Client: My target is an SDR family NAD(P)-dependent oxidoreductase from Pseudomonadota: MARIFISGSSTGLGFMAGELLVAQGHQVVLHARNAARAEVARRALPKAEAVVVGDLETIAGAKALAARVNELGRFHTVIHNAAVGYREGERLTTEGLPHVFAINTLSAYILTALIEKPKRLVYLSSGMHRQADANLDDILWRKRRWNGSAAYAESKLHDAMMAFAIARRWPEFFPTRLNLAGYLPGWVVPVRPTIWIRRIAPKPGSPPVTIRKLR

My starting minibinder is: MSKKSLLKLKLFEQLVEVFEEFLDSVLESIKNGNENDSKIIEKFIKKSSKKYKKYKKKFEKELKKEEKKE

Predicted complex (target, then binder):
Amino acid sequence: MARIFISGSSTGLGFMAGELLVAQGHQVVLHARNAARAEVARRALPKAEAVVVGDLETIAGAKALAARVNELGRFHTVIHNAAVGYREGERLTTEGLPHVFAINTLSAYILTALIEKPKRLVYLSSGMHRQADANLDDILWRKRRWNGSAAYAESKLHDAMMAFAIARRWPEFFPTRLNLAGYLPGWVVPVRPTIWIRRIAPKPGSPPVTIRKLR
Amino acid sequence: MSKKSLLKLKLFEQLVEVFEEFLDSVLESIKNGNENDSKIIEKFIKKSSKKYKKYKKKFEKELKKEEKKE
């Protein structure tokens, strides 16, 4: 039995992961971006330990969510699942950041840094990225015409890069050294999730978010 | 592993370093209570851009050499 926090888990793959983990006897804390979604998730999975509210579009919101998660105590596992999909139009947050970057990249890093260190840390990425370049000189899309699929793909590469950076900084999260040799081309994230989300019932119309058990 | 694959892996490791430095800088600024986050992020992107461009340019040079080999 483990105590598990899942970001972006009021609907979709994150909620399905919550259902599976509760069914396996784990203590699960869900996350919803607002109170209305939290109430829906609470009613749909009443055996969840809690549903924490926080808006990950802003840096302030990510900081506040981390504080609320820490008030609940330490977690065995933190799953960074929150994301917006690949069909997003160009939109800036109230802080002036592209919303795909703010949610998919920056909020995951802020939560990682500020949530009390768990025993296991899971980042969700996609094996569909075929590029070696994260476009770090234009991460904010100031020099390029907006492309939602590219922004999404780059954000998932950022998540893979984040997982590698965290593994180097805190080897305790990944007791087996991450193998970068298989990250060519269409990079596969060598993140070691403790759960097999792929075995959840078919996803109704949502973009796939894949967690793989890697050794 | 092919030489092209090794070049891509080397670039990826270098870019992870640049990305980590960028995120660390952003986090330090956020912890110190800076309220102009987008401008601060833009500043750190500029600082990281030199390293990023250097690594990418070197990778592109080495990749072209490999493609011209025999």
């Amino acid at each position: 039995m483990a105590r598990i926090f899942i970001s972006g888990s009021s609907t979709g793959l994150g909620f399905m992961a919550g259902e599976l983990l509760v069914a396996q006897g784990h203590q699960v804390v869900l996350h919803a971006r607002n109170a209305a979604r939290a109430e829906v998730a609470r009613r749909a999975l009443p055996k969840a330990e809690a549903v924490v509210v926080g808006d990950l579009e802003t840096i302030a919101g990510a900081k506040a969510l981390a504080a609320r998660v820490n008030e609940l105590g330490r977690f065995h596992t933190v799953i960074h699942n929150a994301a917006v999909g690949y069909r997003e139009g160009e939109r800036l947050t109230t802080e002036g950041l592209p919303h795909v970057f703010a949610i998919n990249t920056l909020s995951a890093y802020i939560l990682t840094a500020l949530i009390e260190k768990p025993k296991r840390l899971v980042y969700l990425s996609s094996g569909m990225h075929r590029q070696a370049d994260a476009n770090l000189d234009d991460i904010l899309w100031r020099k390029r015409r907006w492309n939602g699929s590219a922004a999404y793909a780059e954000s998932k590469l950022h998540d893979a890069m984040m997982a590698f950076a965290i593994a180097r900084r805190w080897p305790e999260f990944f007791p087996t050294r991450l193998n970068l040799a298989g990250y060519l081309p269409g990079w596969v994230v060598p993140v070691r999730p403790t759960i097999w989300i792929r075995r959840i019932a078919p996803k109704p119309g949502s973009p796939p978010v894949t967690i793989r058990k890697l050794r | 592993m092919s030489k092209k694959s090794l070049l891509k892996l080397k670039l990826f490791e270098q870019l992870v370093e640049v990305f980590e430095e960028f995120l660390d800088s952003v986090l330090e600024s956020i912890k110190n209570g800076n309220e102009n986050d987008s401008k601060i992020i833009e500043k750190f992107i500029k600082k990281s851009s030199k390293k990023y461009k250097k690594y990418k340019k070197k990778f592109e040079k080495e990749l072209k050499k490999e493609e011209k080999k025999e």

Consultant: Every structure and binding effect I describe is computed, not measured.

Client: How would L11Q/F19V/Y52I change the binder's engagement with the target?

Consultant: Binder L11 has no stable partner, F19 nestles among target T105, L136, H158, M161 and M162, and Y52 hydrogen-bonds to target D133 while lying along N135 to D137. The mutant is predicted to weaken engagement. It has no reliable placement, so I can only suspect that losing the rings costs too much hydrophobic contact. The starting design remains the parent.

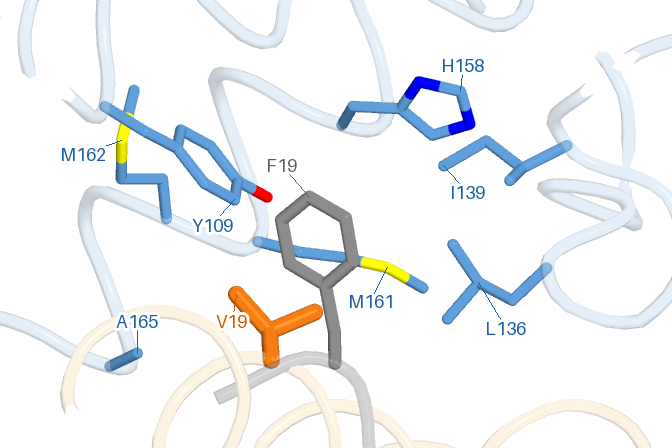
F19V near target L136, H158 and M161, with the old side chain gray, the new one orange and target residues blue. Dashes in these pictures mark polar contacts in a single prediction; the text goes by what most predictions agree on, which may be fewer bonds.

Client: Is the S38N/I45Q mutant predicted to bind more strongly?

Consultant: Binder S38 hydrogen-bonds to the target's E95 backbone, and I45 rests against target I139 and L140. Yes, it appears to bind more strongly, and becomes the parent. N38 only grazes target R142, but Q45 hydrogen-bonds to the backbone of L136, D137 and I139. An amide probably suits this loop's exposed backbone, though the two changes share the credit.

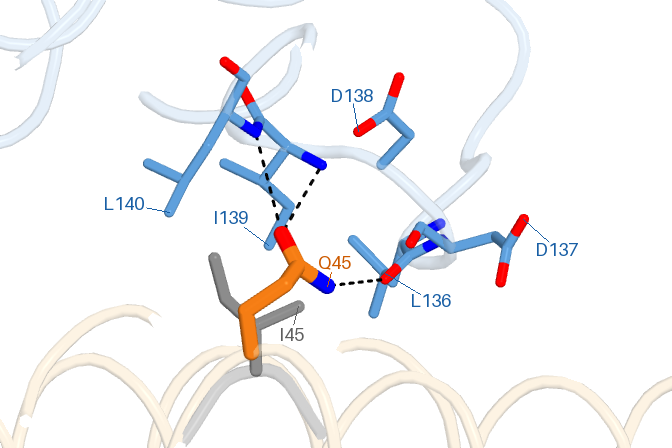
I45Q beside the target loop from L136 to L140.

Client: I only have budget for mutants that improve binding. Does E42L/S48W qualify?

Consultant: Binder E42 forms a salt bridge with target R142, and S48 just brushes target L136. It doesn't; predicted binding goes down. W48 reaches target I139, but L42 finds no partner, and binder Q45 and K53 lose some loop contacts. The added ring apparently cannot repay those losses.

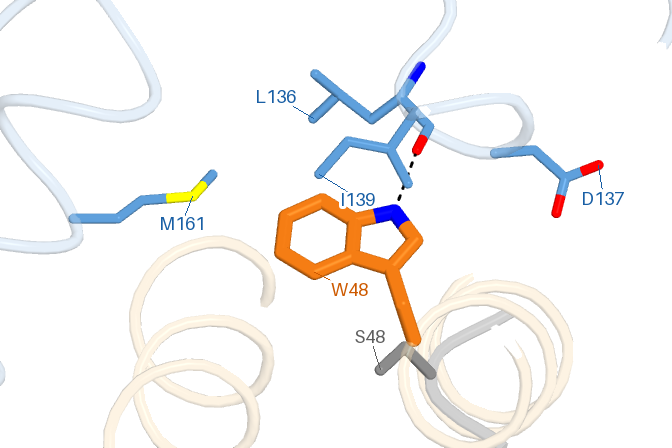
S48W with target L136, D137, I139 and M161.

Client: What would Y52N/K56E do to engagement?

Consultant: Binder Y52 covers target N135 to D137, and K56 pairs with target D133. The prediction is weaker engagement. N52 hardly reaches the loop and E56 makes no lasting contact. This acidic stretch probably prefers a broad ring and a positive charge to a small amide and another acid.

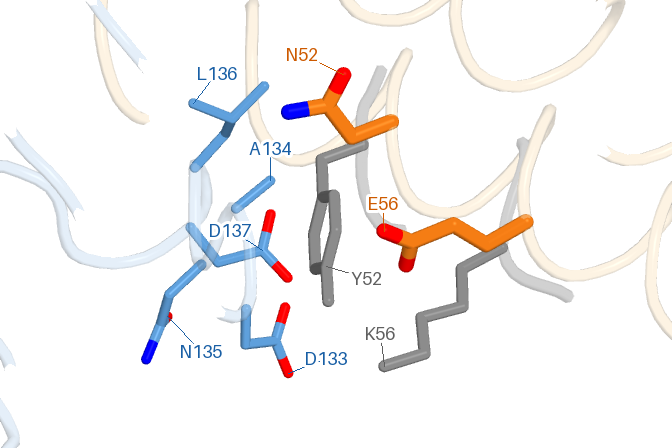
Y52N/K56E alongside target D133 to D137.

Client: Is V16I/F19L predicted to bind more strongly?

Consultant: Binder V16 meets target M161, F164 and A165, while F19 touches T105, L136, H158 and M161. Yes, it appears stronger, and both changes carry forward. I16 sits against M161 and A165, and L19 against H158 and M161. Binder F12 also gains target Y183, and L23 gains L106. Position 19 evidently needs no ring, and the pair may let the helix seat better.

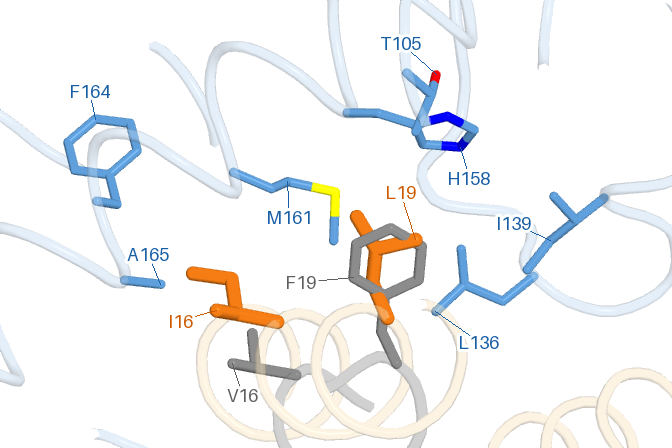
V16I/F19L facing target H158, M161, F164 and A165.

Client: Does F12S/L27Q/F59Y earn a place in my budget?

Consultant: Binder F12 lies against target M161, F164 and Y183. L27 touches target Y109 and I110, with a backbone hydrogen bond to K63, and F59 has no regular partner. It doesn't; predicted binding drops sharply. The binder repositions, S12 keeps only M161, and neither Q27 nor Y59 holds a contact. Making two hydrophobic anchors polar is the likely cost.

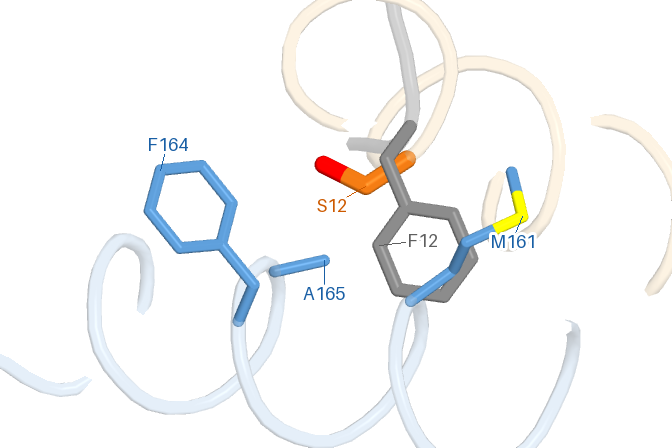
F12S near target M161, F164 and A165, with the old binder overlaid on the new pose.

Client: How would L23I/Q45G affect engagement?

Consultant: Binder L23 fits among target F101, T105, L106 and Y109, and Q45 hydrogen-bonds along the backbone between target L136 and L140. It is expected to weaken engagement. The binder moves, I23 retains only Y109, and G45 loses the loop. Isoleucine's earlier branching may fit poorly, while glycine removes the amide and can destabilize a helix.

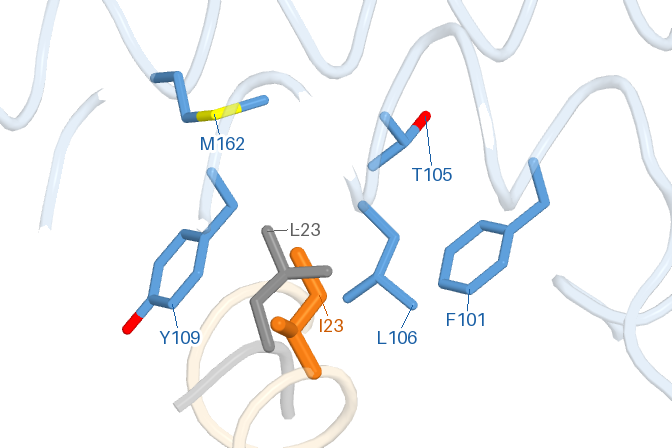
L23I among target F101, T105, L106 and Y109.

Client: Is S49H/K53Q predicted to bind more strongly?

Consultant: Binder S49 hydrogen-bonds to target D137, and K53 forms a salt bridge with it, despite lying near the target's positive K143. No, it appears much weaker. Both new residues hydrogen-bond to D137, but the binder is displaced and loses distant contacts with target K63, L106 and L180. Histidine's bulk or the missing charge could be responsible.

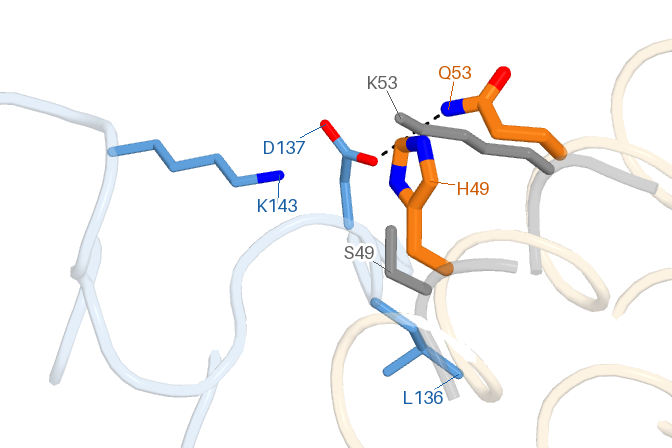
S49H/K53Q with target L136, D137 and K143.

Client: Would F22W/E28Q/K31W qualify for my budget?

Consultant: Binder F22 spans target F101, I139 and L140, E28 has no consistent partner, and K31 skims target K63. It wouldn't; predicted binding falls steeply. W22 keeps the same partners, Q28 stays free, and W31 reaches target L114. Binder I30, I41 and Q45 each lose contact, which might reflect crowding, but that hardly explains so large a drop.

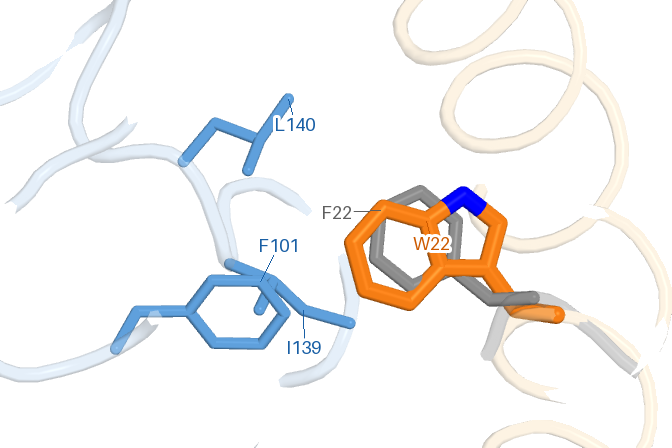
F22W against target F101, I139 and L140.

Client: How would E20Y/L23D change engagement?

Consultant: Binder E20 touches target A165, and L23 fills the patch around target F101 and Y109. Engagement is predicted to weaken. In a rearranged complex, Y20 reaches target Y109, L136, M161 and M162, but D23 scarcely meets Y109, and binder F12 leaves M161 and F164. A carboxylate probably suits leucine's hydrophobic site poorly.

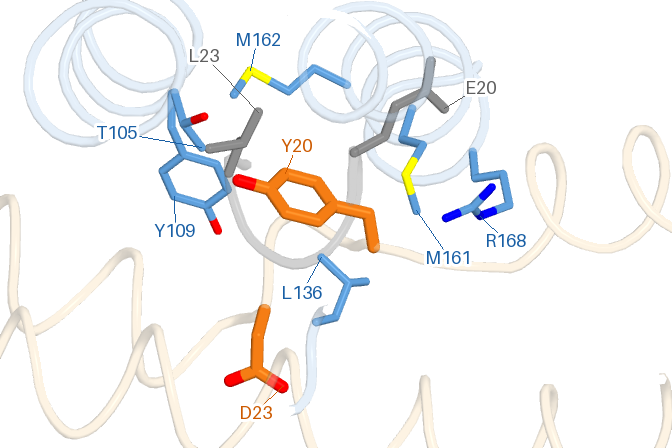
E20Y/L23D near target Y109, M161 and M162, with the old binder overlaid on the new pose.

Client: Is F12L/I16M/E28P predicted to bind more strongly?

Consultant: Binder F12 contacts target M161, F164 and Y183, I16 contacts M161 and A165, and E28 has no fixed partner. No, it appears weaker. The binder slides, with L12 meeting target L157 and M161, M16 adding Y109 and M162, and P28 grazing A201. Leucine may not replace the ring against F164, and proline may disturb the helix.

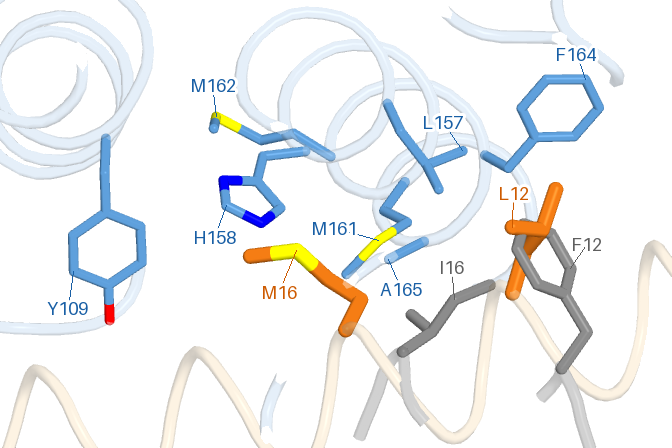
F12L/I16M with target L157, M161, F164 and A165.

Client: Is F12N/L19V/L27F worth my budget?

Consultant: Binder F12 occupies the target's M161 and F164 patch, L19 meets H158 and M161, and L27 meets Y109 and I110. It isn't; computed binding goes far down. N12 is nearly detached, V19 trades H158 for A165, and F27 moves to target A113 and W170 as the binder resettles. This fits a preference for phenylalanine at 12 and more reach than valine offers at 19, though neither is isolated.

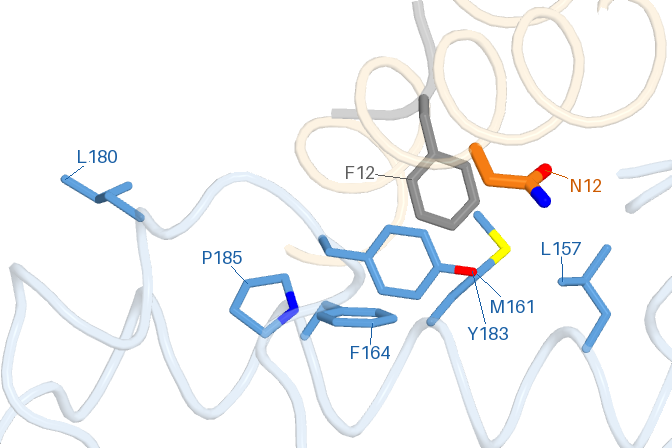
F12N near target L157, M161, F164 and Y183.

Client: What does K8A/E13Q/Y52M do to engagement?

Consultant: Binder K8 touches target L184, E13 forms a salt bridge with R168, and Y52 lines N135 to D137. It greatly weakens predicted engagement. A8 touches L184 and V188, Q13 loses R168, and M52 keeps L136 and D137 but not N135. The lost charge pair and flat ring may both matter.

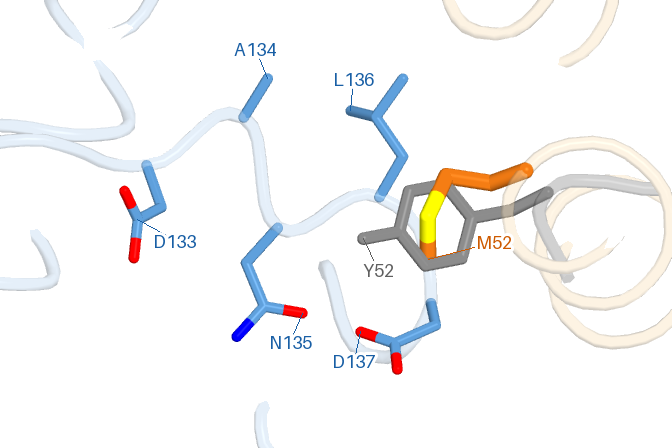
Y52M beside target D133 to D137.

Client: Is S5E/L7I/E42D predicted to bind more strongly?

Consultant: Binder S5 brushes target L184, L7 makes no persistent contact, and E42 pairs with target R142. Yes, it appears stronger, and becomes the parent. E5 and I7 have no steady partners, while D42 keeps the salt bridge. The binder adjusts so that V26 meets target L97 and L27 meets I59 and L106, though contacts with L180 and Y183 go. The shorter acid may encourage this seating, but the contacts don't settle the cause.

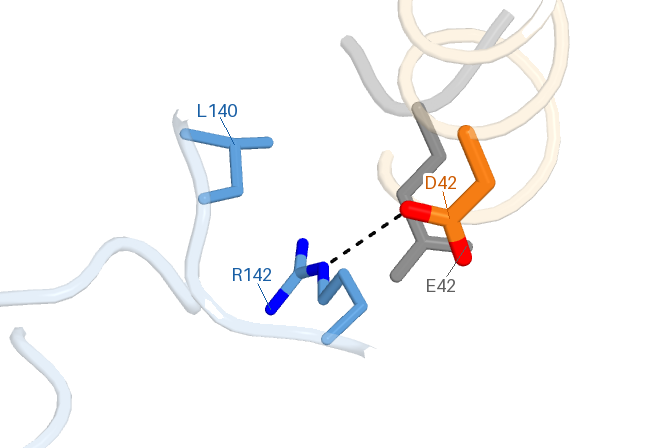
E42D with target L140 and R142.

Client: Does L23F/I30Q qualify on my budget?

Consultant: Binder L23 touches target F101, T105 and Y109, and I30 sits against target I59, E95 and L97. It doesn't; predicted binding goes down. F23 adds L106, while Q30 keeps I59 and makes a backbone hydrogen bond to K63. The binder shifts, losing target L97 and the F12 contact with target F164. A larger residue at 23 or a polar one at 30 may unseat it.

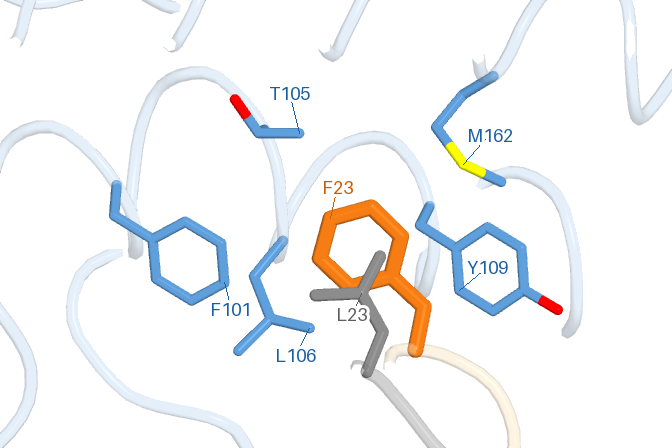
L23F among target F101, T105, L106 and Y109.

Client: How would K31L/S49A change engagement?

Consultant: Binder K31 has no stable contact, and S49 hydrogen-bonds to target D137. Predicted engagement is about unchanged, so the parent stays. L31 finds target L214, A49 still touches D137, and a change in seating trades other contacts. The serine's hydrogen bond seems dispensable, unless gains elsewhere mask its loss.

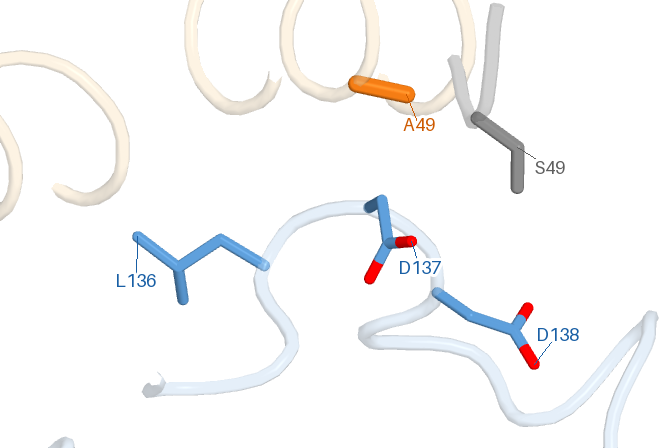
S49A beside target L136, D137 and D138.

Client: Is L9V/I30R predicted to bind more strongly?

Consultant: Binder L9 leans on target F164, and I30 on target I59, E95 and L97. No, it appears far weaker. The binder moves, V9 meets target R168 instead, and R30 forms a salt bridge with E95 but leaves I59 and L97. The charge pair probably cannot replace the lost hydrophobic contacts.

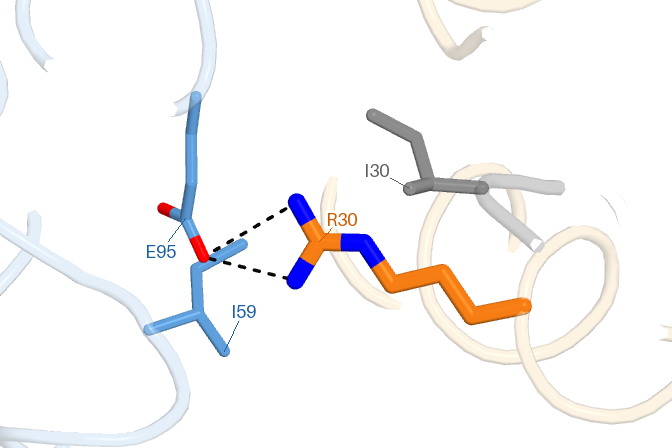
I30R near target I59 and E95, with the old binder overlaid on the new pose.

Client: Which design comes out best overall?

Consultant: The one combining S38N/I45Q, V16I/F19L and S5E/L7I/E42D. It has a confidently modelled interface and is predicted to bind far better than the start: MSKKELIKLKLFEQLIEVLEEFLDSVLESIKNGNENDNKIIDKFQKKSSKKYKKYKKKFEKELKKEEKKE

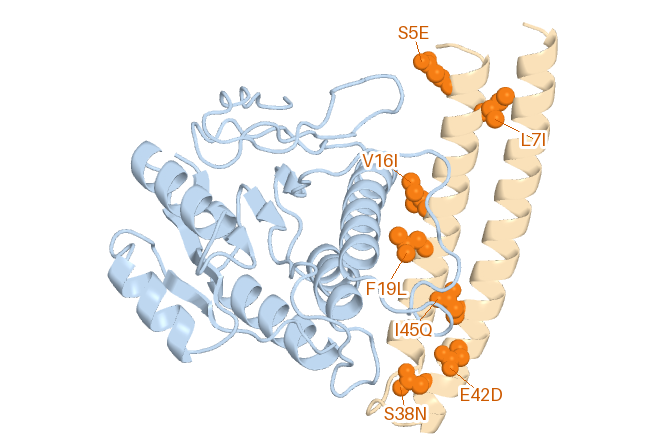
The final complex, with the target pale blue, the binder pale orange and side chains that differ from the start as orange spheres.

Client: What does this target want from a binder?

Consultant: The predictions favor a hydrophobic face on the binder's first helix, although changes made in groups leave each position's role an inference. Binder F12, I16 and L19 cover the target helix bearing H158, M161 and F164, suggesting a ring at 12 and medium aliphatic side chains at the other two. Binder F22, L23, L27 and I30 extend that face across target F101, Y109, I59 and L97, with leucine favored at 23 and 27.

For the second helix, they favor matching the target's polar loop: an acid at binder 42 for target R142, glutamine at 45 for the backbone, a small residue at 49, tyrosine at 52, and lysines at 53 and 56 for target D137 and D133.

They argue against polar replacements at binder 12, 23, 27 or 30, valine at 19, and giving up those salt bridges. Extra bulk deserves caution too, since the mutants that add large aromatics gain contacts yet are all predicted to bind more weakly.